# Antibody changes against a heavy-metal-associated domain

The target is a heavy-metal-associated domain-containing protein from Actinomycetota.

Target sequence: MSETTLSIPGIHCEHCQSSIEGALGELEGVRSARVSVPERTVDVDYDESVVDIDAIKDTILEQGYDLPA

Starting antibody Fv, numbered sequentially along each chain: VH: QVQLQQSGAELMKPGASVKISCKSTGYDFTEYWMEWIKQRPGHGLEWIGEIFAGAGLTNYNEKFKGKATFTADTSSNTAYMQLSSLTFEDSAVYYCARFDYDDDAPGMSYWGQGTSVTVSS VL: DIVMTQSPSSLSASLGGRVTITCKASQDVRNMVGWYQHRPGKGPRLLIHYASNLAPGIPSRFSGGGSGRDYSFNISNLEPEDIATYYCLQDFNTPTFGGGTKLEIK

The predicted pose of the binder on its target:
Amino acid sequence: MSETTLSIPGIHCEHCQSSIEGALGELEGVRSARVSVPERTVDVDYDESVVDIDAIKDTILEQGYDLPA
Amino acid sequence: QVQLQQSGAELMKPGASVKISCKSTGYDFTEYWMEWIKQRPGHGLEWIGEIFAGAGLTNYNEKFKGKATFTADTSSNTAYMQLSSLTFEDSAVYYCARFDYDDDAPGMSYWGQGTSVTVSS
Amino acid sequence: DIVMTQSPSSLSASLGGRVTITCKASQDVRNMVGWYQHRPGKGPRLLIHYASNLAPGIPSRFSGGGSGRDYSFNISNLEPEDIATYYCLQDFNTPTFGGGTKLEIK
């Protein structure tokens, strides 16, 4: 199991939270995804044998959010 | 209540740096993002970036990386923006604004009065 | 960056009248559009958030609507204090403003 925190500057409200948590929750290998609206982050716990960080980032990008380099 | 008070107008030479302050009162400075906005006459409004003083987080519009630097002093509830290597294109009114993400009114609900920066030879 | 194309750039209307301002986004912004009023000599003021919701204390003669890429803003029963420049803002991604609409009342 791995965990990561990703900065998502476009998180501005509960609608953003629902979109990101919902999309990551459907991704196989993701145990949990928790958005902080005040900090504009998502904390992701995942099984690195099933999903990698690039797939997690791609899922967020597919929702239309920018990710900092 | 909520008030954002900005520092006064600045007259600057090309190549210099300037630091604009935005003092917050009436709320917990550490719980909200502070936005920075540029307004050039005839060019509308541009988002420069933001700072979250509670966790020392910053986000910059790529266009302003290397131009703008955000800091904050939580003991004085004051956010700062430094503009470096000033050019004539930096002449503008600069605003700070608190971003509210409460369900009632998410957005830039409280704004400072603006700080005019004039870059002139 | 997402481009917000705001129309018209200026307009003139009579007291008690009605105006409509539009913004078209270069991509779907999922209703994450705010409308701001900028009166001369004052800081901007949030009027509408999430495309259609009135901000606290804003009169119901201001309204917003739209979805996807196409957003609109309406002022009815125009009053003298409505003389201002109006901006749309998307904050789905890197925040970007429309070009502004300068409203005059004749």
């Amino acid at each position: 199991m791995s965990e990561t925190t990703l900065s998502i500057p476009g998180i501005h409200c509960e609608h953003c939270q629902s979109s990101i948590e919902g999309a990551l929750g459907e991704l196989e290998g993701v145990r949990s995804a928790r958005v902080s609206v005040p900090e504009r982050t998502v904390d992701v716990d995942y099984d690195e044998s099933v999903v990698d960080i690039d797939a997690i980032k791609d899922t967020i990008l597919e929702q239309g959010y920018d990710l900092p380099a | 209540q909520v008030q954002l008070q900005q520092s006064g107008a600045e007259l600057m030479k090309p190549g210099a740096s300037v630091k604009i302050s935005c003092k917050s009162t009436g709320y917990d400075f550490t719980e909200y993002w502070m936005e920075w906005i540029k307004q050039r006459p005839g060019h509308g409004l541009e988002w420069i970036g933001e700072i979250f003083a509670g966790a020392g987080l910053t986000n910059y519009n790529e266009k302003f990386k290397g131009k703008a630097t955000f800091t904050a002093d939580t003991s004085s509830n004051t956010a700062y923006m430094q503009l470096s290597s000033l050019t004539f294109e930096d002449s503008a009114v600069y605003y700070c604004a608190r971003f509210d993400y409460d369900d009632d009114a998410p957005g830039m609900s409280y704004w400072g009065q603006g700080t005019s920066v004039t870059v002139s030879s | 960056d997402i481009v917000m194309t705001q129309s018209p750039s200026s307009l003139s209307a009579s007291l008690g009248g009605r105006v409509t301002i539009t913004c078209k986004a270069s991509q779907d912004v999922r209703n994450m559009v705010g409308w701001y009023q900028h009166r001369p000599g004052k800081g901007p003021r949030l009027l509408i958030h999430y495309a259609s919701n009135l901000a606290p204390g804003i009169p119901s003669r201001f309204s917003g609507g739209g979805s996807g890429r196409d957003y609109s803003f309406n002022i009815s029963n125009l009053e003298p204090e409505d003389i201002a420049t109006y901006y749309c803002l998307q904050d789905f991604n890197t925040p970007t403003f429309g070009g502004g609409t300068k409203l005059e009342i004749k």

All structures and outcomes here are computed predictions, and real binding may differ.

## The heavy chain and the area around target His12

Q: How does heavy P106I, in CDR-H3, compare with the starting design?

A: It scores above the start and becomes the template for further changes. Heavy Pro106 only grazes target His12, whereas Ile106 rests against target Cys13. The branched, nonpolar side chain probably reaches a surface that proline cannot.

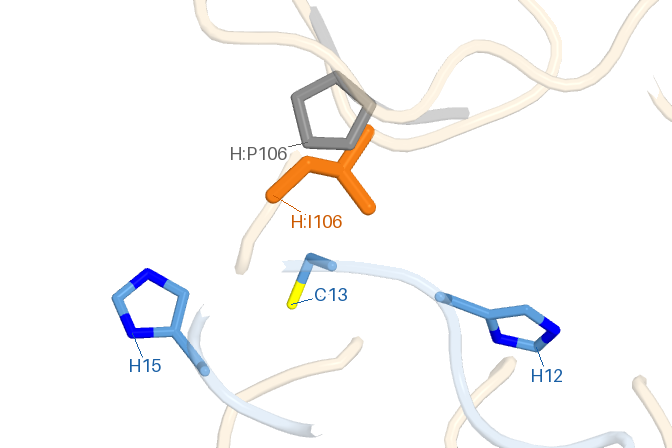
Heavy P106I beside target His12, Cys13 and His15, with the old side chain gray, the new one orange and target residues blue. Throughout, dashed lines are the polar contacts of just the one model drawn; the text goes by what most predictions agree on, which may be fewer bonds.

Q: What happens with heavy W33Q and light D91S together?

A: Predicted affinity falls steeply, and the template stays. Heavy Trp33 in CDR-H1 hydrogen-bonds to the backbone of target Pro38 and lies against Arg40, while light Asp91 in CDR-L3 holds target His12. The mutant cannot be placed reliably. Losing the broad indole ring may matter, but either change could be responsible.

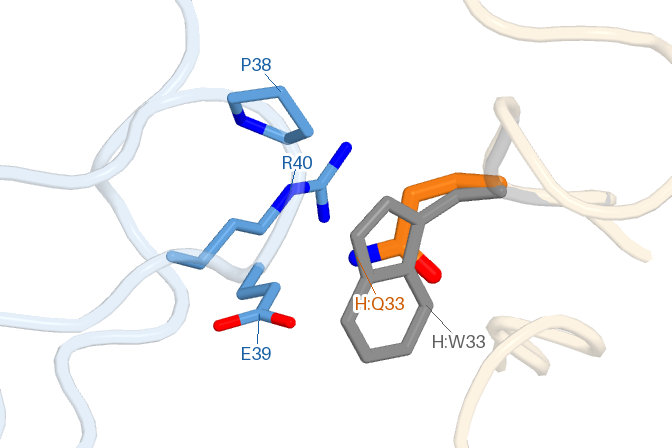
Heavy W33Q, overlaid on the template's pose, with target Pro38, Glu39 and Arg40.

Q: What does heavy F99H do in CDR-H3?

A: The modelled interface improves, and the change is kept. Heavy His99 meets target His12 as phenylalanine does, and light Asp91 gains a side-chain hydrogen bond to that same residue. A smaller, polar ring may suit these surroundings better.

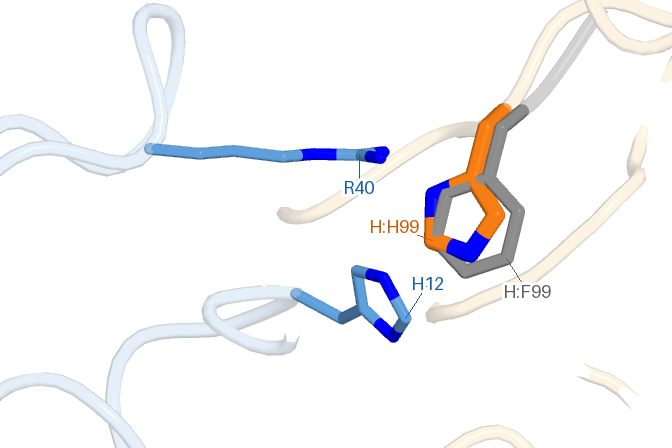
Heavy F99H with target His12 and Arg40.

Q: How do heavy D100W, light F92R and light N93Y fare together?

A: The mutant scores far below the template and is dropped. In the template, light Phe92 covers target Gly64 and Tyr65, light Asn93 hydrogen-bonds to the backbone of target Gly64 and Asp66, and heavy Asp100 brushes target His12. Added charge and bulk could disrupt this fit, but the mutant's structure is too uncertain to tell.

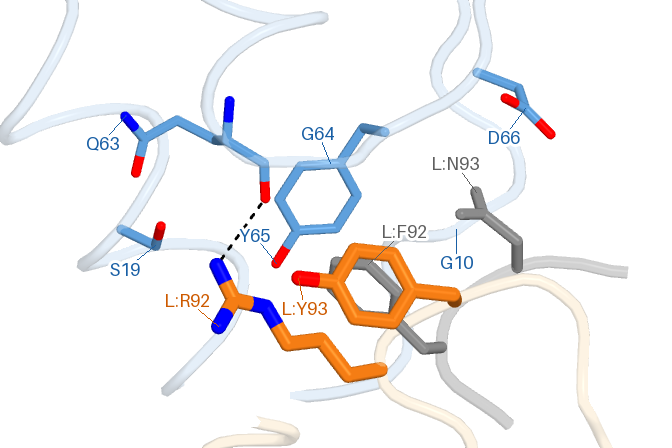
Light N93Y and F92R with target Gly10, Ser19, Gln63, Gly64, Tyr65 and Asp66.

Q: What follows from light D91P with light F92L?

A: The modelled interface deteriorates sharply, so neither is kept. Light Pro91 retains the backbone hydrogen bond and packing with target His12, though not the side-chain bond. Light Leu92 makes only glancing contacts in place of the ring's fit against target Gly64 and Tyr65. That lost packing is a plausible cause, as is proline's constraint on the loop.

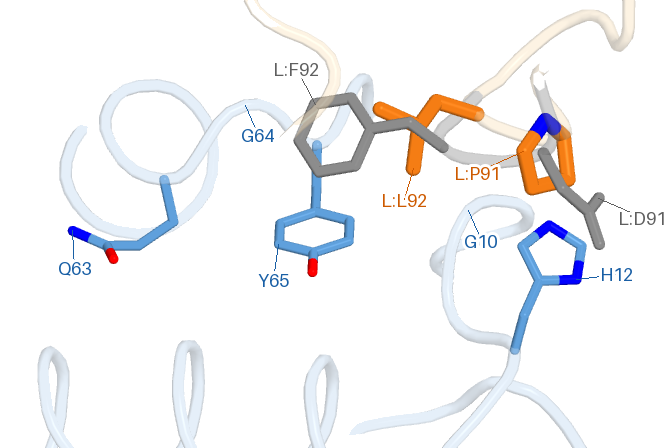
Light F92L and D91P with target Gly10, His12, Gly64 and Tyr65.

Q: How does heavy H99L perform?

A: It underperforms badly in silico, and heavy His99 stays. Histidine sits against target His12, while the leucine mutant has no dependable placement. Since phenylalanine also makes this contact, the position seems to prefer a flat ring to a branched aliphatic group.

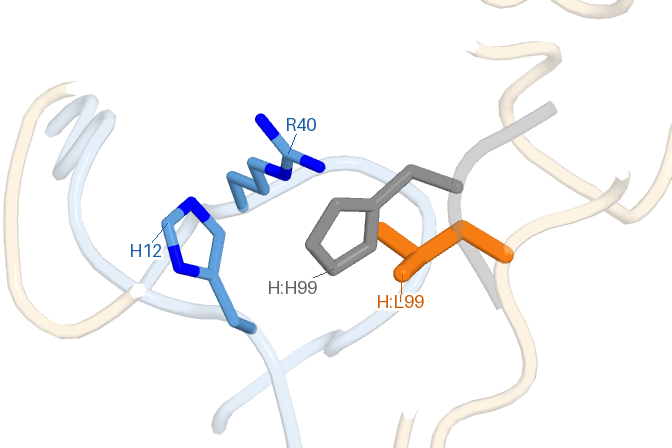
Heavy H99L with target His12 and Arg40.

## CDR-H2 and the other contact loops

Q: What is the effect of heavy F52Y with heavy L57Y?

A: Predicted affinity rises, and both CDR-H2 changes enter the template. Heavy Tyr52 preserves the packing against target Pro38 and Glu39. Heavy Tyr57 skims target Glu39, as leucine does, and now Thr41 too. Hydroxyl-bearing rings may suit this polar edge, though the contacts show no clear cause.

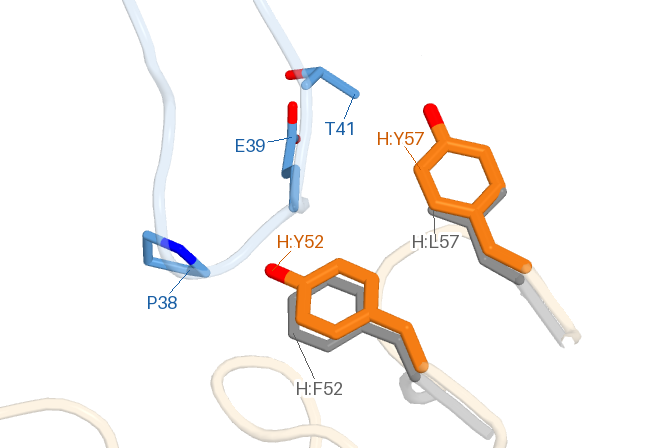
Heavy F52Y and L57Y with target Pro38, Glu39 and Thr41.

Q: Where does a mutant with heavy N59I, heavy Y101I and light R30Q land?

A: It scores far below the template, which is retained. Each new residue keeps its predecessor's partners: heavy Ile59 meets target Pro9, heavy Ile101 meets target Val37 and Pro38, and light Gln30 hydrogen-bonds to the backbone of target Gln63. These contacts do not explain the drop.

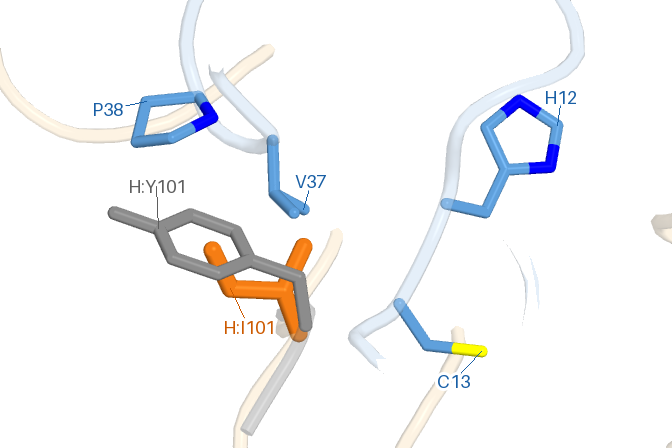
Heavy Y101I with target His12, Cys13, Val37 and Pro38.

Q: What happens when heavy D102E and light D91E lengthen two acidic side chains?

A: Predicted affinity falls a long way, and the pair is discarded. Heavy position 102 has no stable target contact in either form. Light Glu91 keeps the backbone hydrogen bond to target His12 but loses the side-chain one. Light Asn93 also loses its bonds to the backbone of target Gly64 and Asp66, and light Met32 trades target Cys13 for His12. This suggests a shifted light chain, attributable to neither change alone.

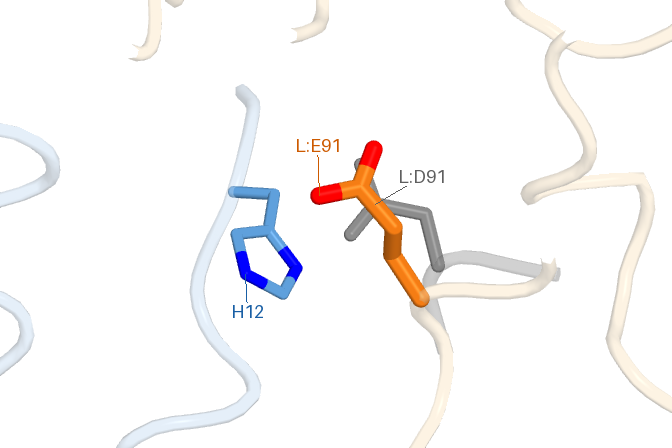
Light D91E with target His12.

## CDR-L1, CDR-L3 and their heavy-chain partners

Q: What does light M32K do in CDR-L1?

A: The modelled interface deteriorates greatly, so methionine stays. Light Met32 nestles against target Cys13 and Cys16. Lysine keeps the Cys16 contact and adds hydrogen bonds to target Tyr65 and the Gly10 backbone, but gives up Cys13. The new bonds probably cannot repay the cost of moving a charge out of water and into this site.

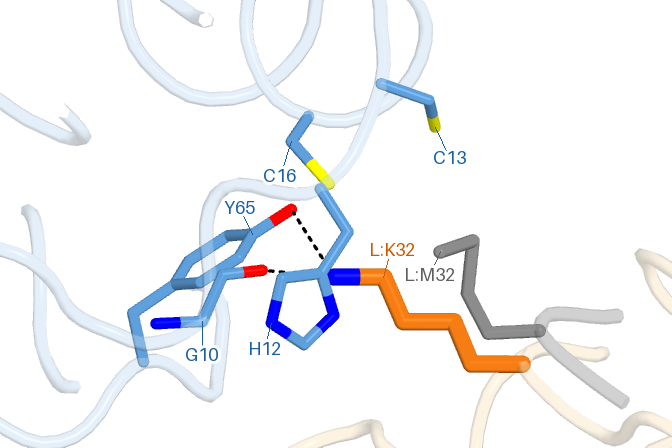
Light M32K with target Gly10, His12, Cys13, Cys16 and Tyr65.

Q: How does light R30L combine with light D91H?

A: The pair strongly underperforms in silico and is set aside. Light Leu30 cannot supply arginine's hydrogen bond to the backbone of target Gln63. Light His91 keeps its packing and backbone bond with target His12, without aspartate's side-chain bond. The missing polar contacts may contribute, as may the bulkier ring.

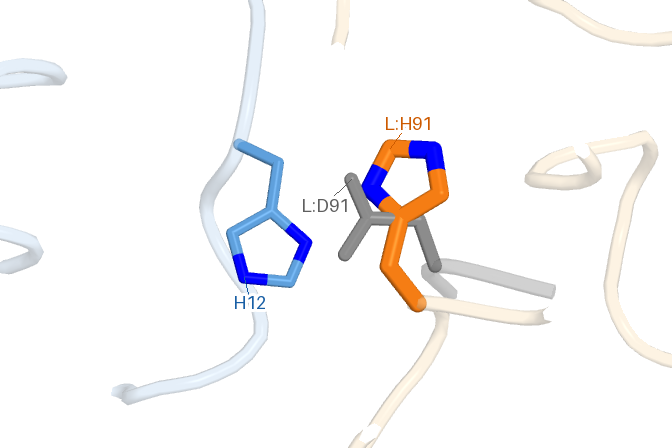
Light D91H with target His12.

Q: What comes of heavy Y57L, heavy Y101W and light N93S?

A: Predicted affinity falls sharply, leaving the template as it is. Heavy Leu57 remains marginal near target Glu39, and heavy Trp101 still covers target Val37 and Pro38. Light Ser93, perhaps too short, lacks asparagine's bonds to the backbone of target Gly64 and Asp66. The salt bridge from heavy Glu35 to target Arg40 also disappears, so the damage may lie in both chains.

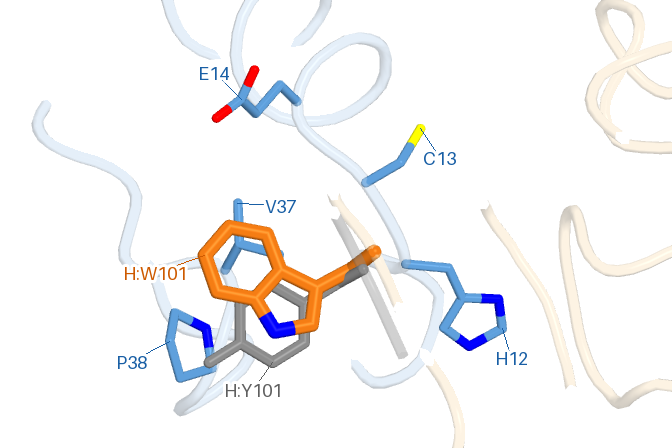
Heavy Y101W with target His12, Cys13, Glu14, Val37 and Pro38.

## Around target His12, Pro38 and Arg40

Q: How do heavy E31K, light D91E and light P95F fare together?

A: This mutant outperforms the template in silico and replaces it. Light Phe95 reaches target His12, where proline has no lasting contact, while light Glu91 keeps only its backbone bond to that histidine. Heavy Lys31, like glutamate, just grazes target Pro38, although its charge may suit this acidic target. The new aromatic contact is a plausible benefit, but no mutant isolates it. Evidently the side-chain bond from light Asp91 is dispensable here.

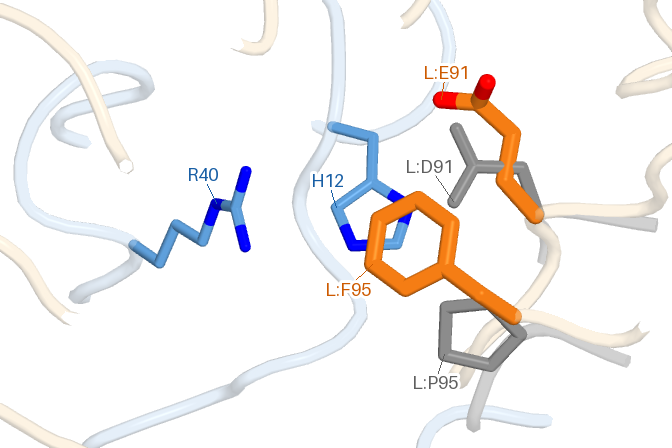
Light D91E and P95F with target His12 and Arg40.

Q: What does heavy E50D do in CDR-H2?

A: It scores below the template, so glutamate stays. Heavy Asp50 still forms the salt bridge with target Arg40. Elsewhere, heavy Trp33 gains contact with target Glu39, and light Asn93 loses its bond to the backbone of target Gly64. The shorter acid may hold its partner only by shifting the interface.

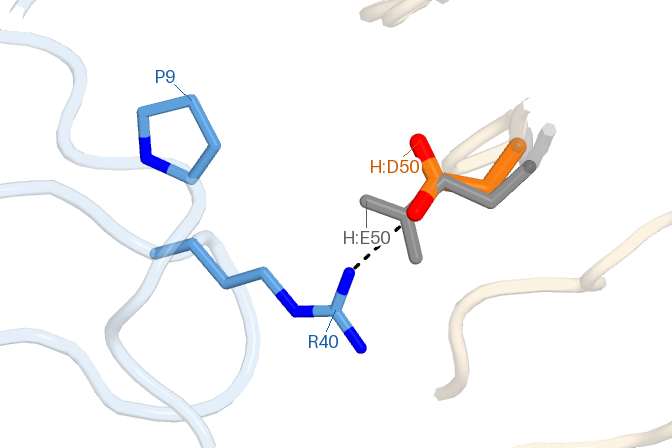
Heavy E50D with target Pro9 and Arg40.

Q: What is the result of heavy Y52L with light E91H?

A: The modelled interface deteriorates, and neither change is adopted. Light His91 preserves the backbone bond to target His12, but heavy Leu52 hardly reaches target Pro38 and Glu39, which tyrosine covers. Heavy Glu35 loses its salt bridge to target Arg40, and heavy Asn59 parts from target Pro9. Removing the ring may loosen this side, though the two effects cannot be separated.

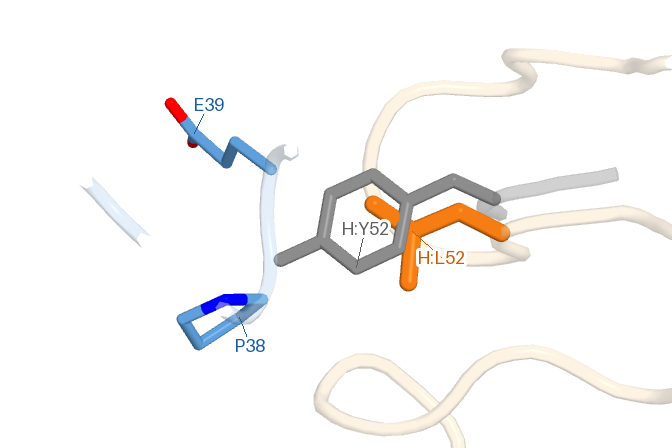
Heavy Y52L with target Pro38 and Glu39.

## The whole interface

The best design carries heavy E31K, F52Y, L57Y, F99H and P106I with light D91E and P95F. It scores far above the start, and its interface is predicted with confidence.

Final sequence: VH: QVQLQQSGAELMKPGASVKISCKSTGYDFTKYWMEWIKQRPGHGLEWIGEIYAGAGYTNYNEKFKGKATFTADTSSNTAYMQLSSLTFEDSAVYYCARHDYDDDAIGMSYWGQGTSVTVSS VL: DIVMTQSPSSLSASLGGRVTITCKASQDVRNMVGWYQHRPGKGPRLLIHYASNLAPGIPSRFSGGGSGRDYSFNISNLEPEDIATYYCLQEFNTFTFGGGTKLEIK

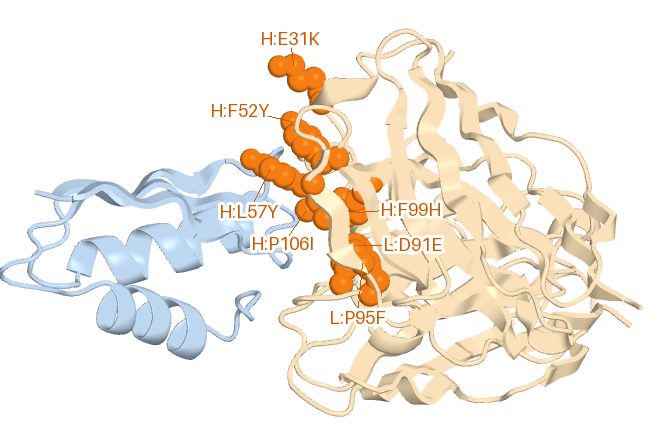
The final complex, with the target pale blue, the binder pale orange and side chains that differ from the start as orange spheres.

The predictions favor rings around target His12, from heavy His99 and light Phe95, together with a backbone hydrogen bond from light position 91. The target's cysteines suit nonpolar partners, heavy Ile106 and light Met32. Along target Gly64 to Asp66, the favored pairing is aromatic light Phe92 with hydrogen-bonding light Asn93. Target Val37 to Arg40 is met by aromatic heavy Trp33, Tyr52 and Tyr101, with heavy Glu35 and Glu50 balancing the arginine's charge.

Single changes argue against leucine at heavy 99, lysine at light 32 and a shorter acid at heavy 50. Less directly, combined changes warn against removing the rings at heavy 33, 52 and 101 or light 92, and against replacing light Arg30 or Asn93.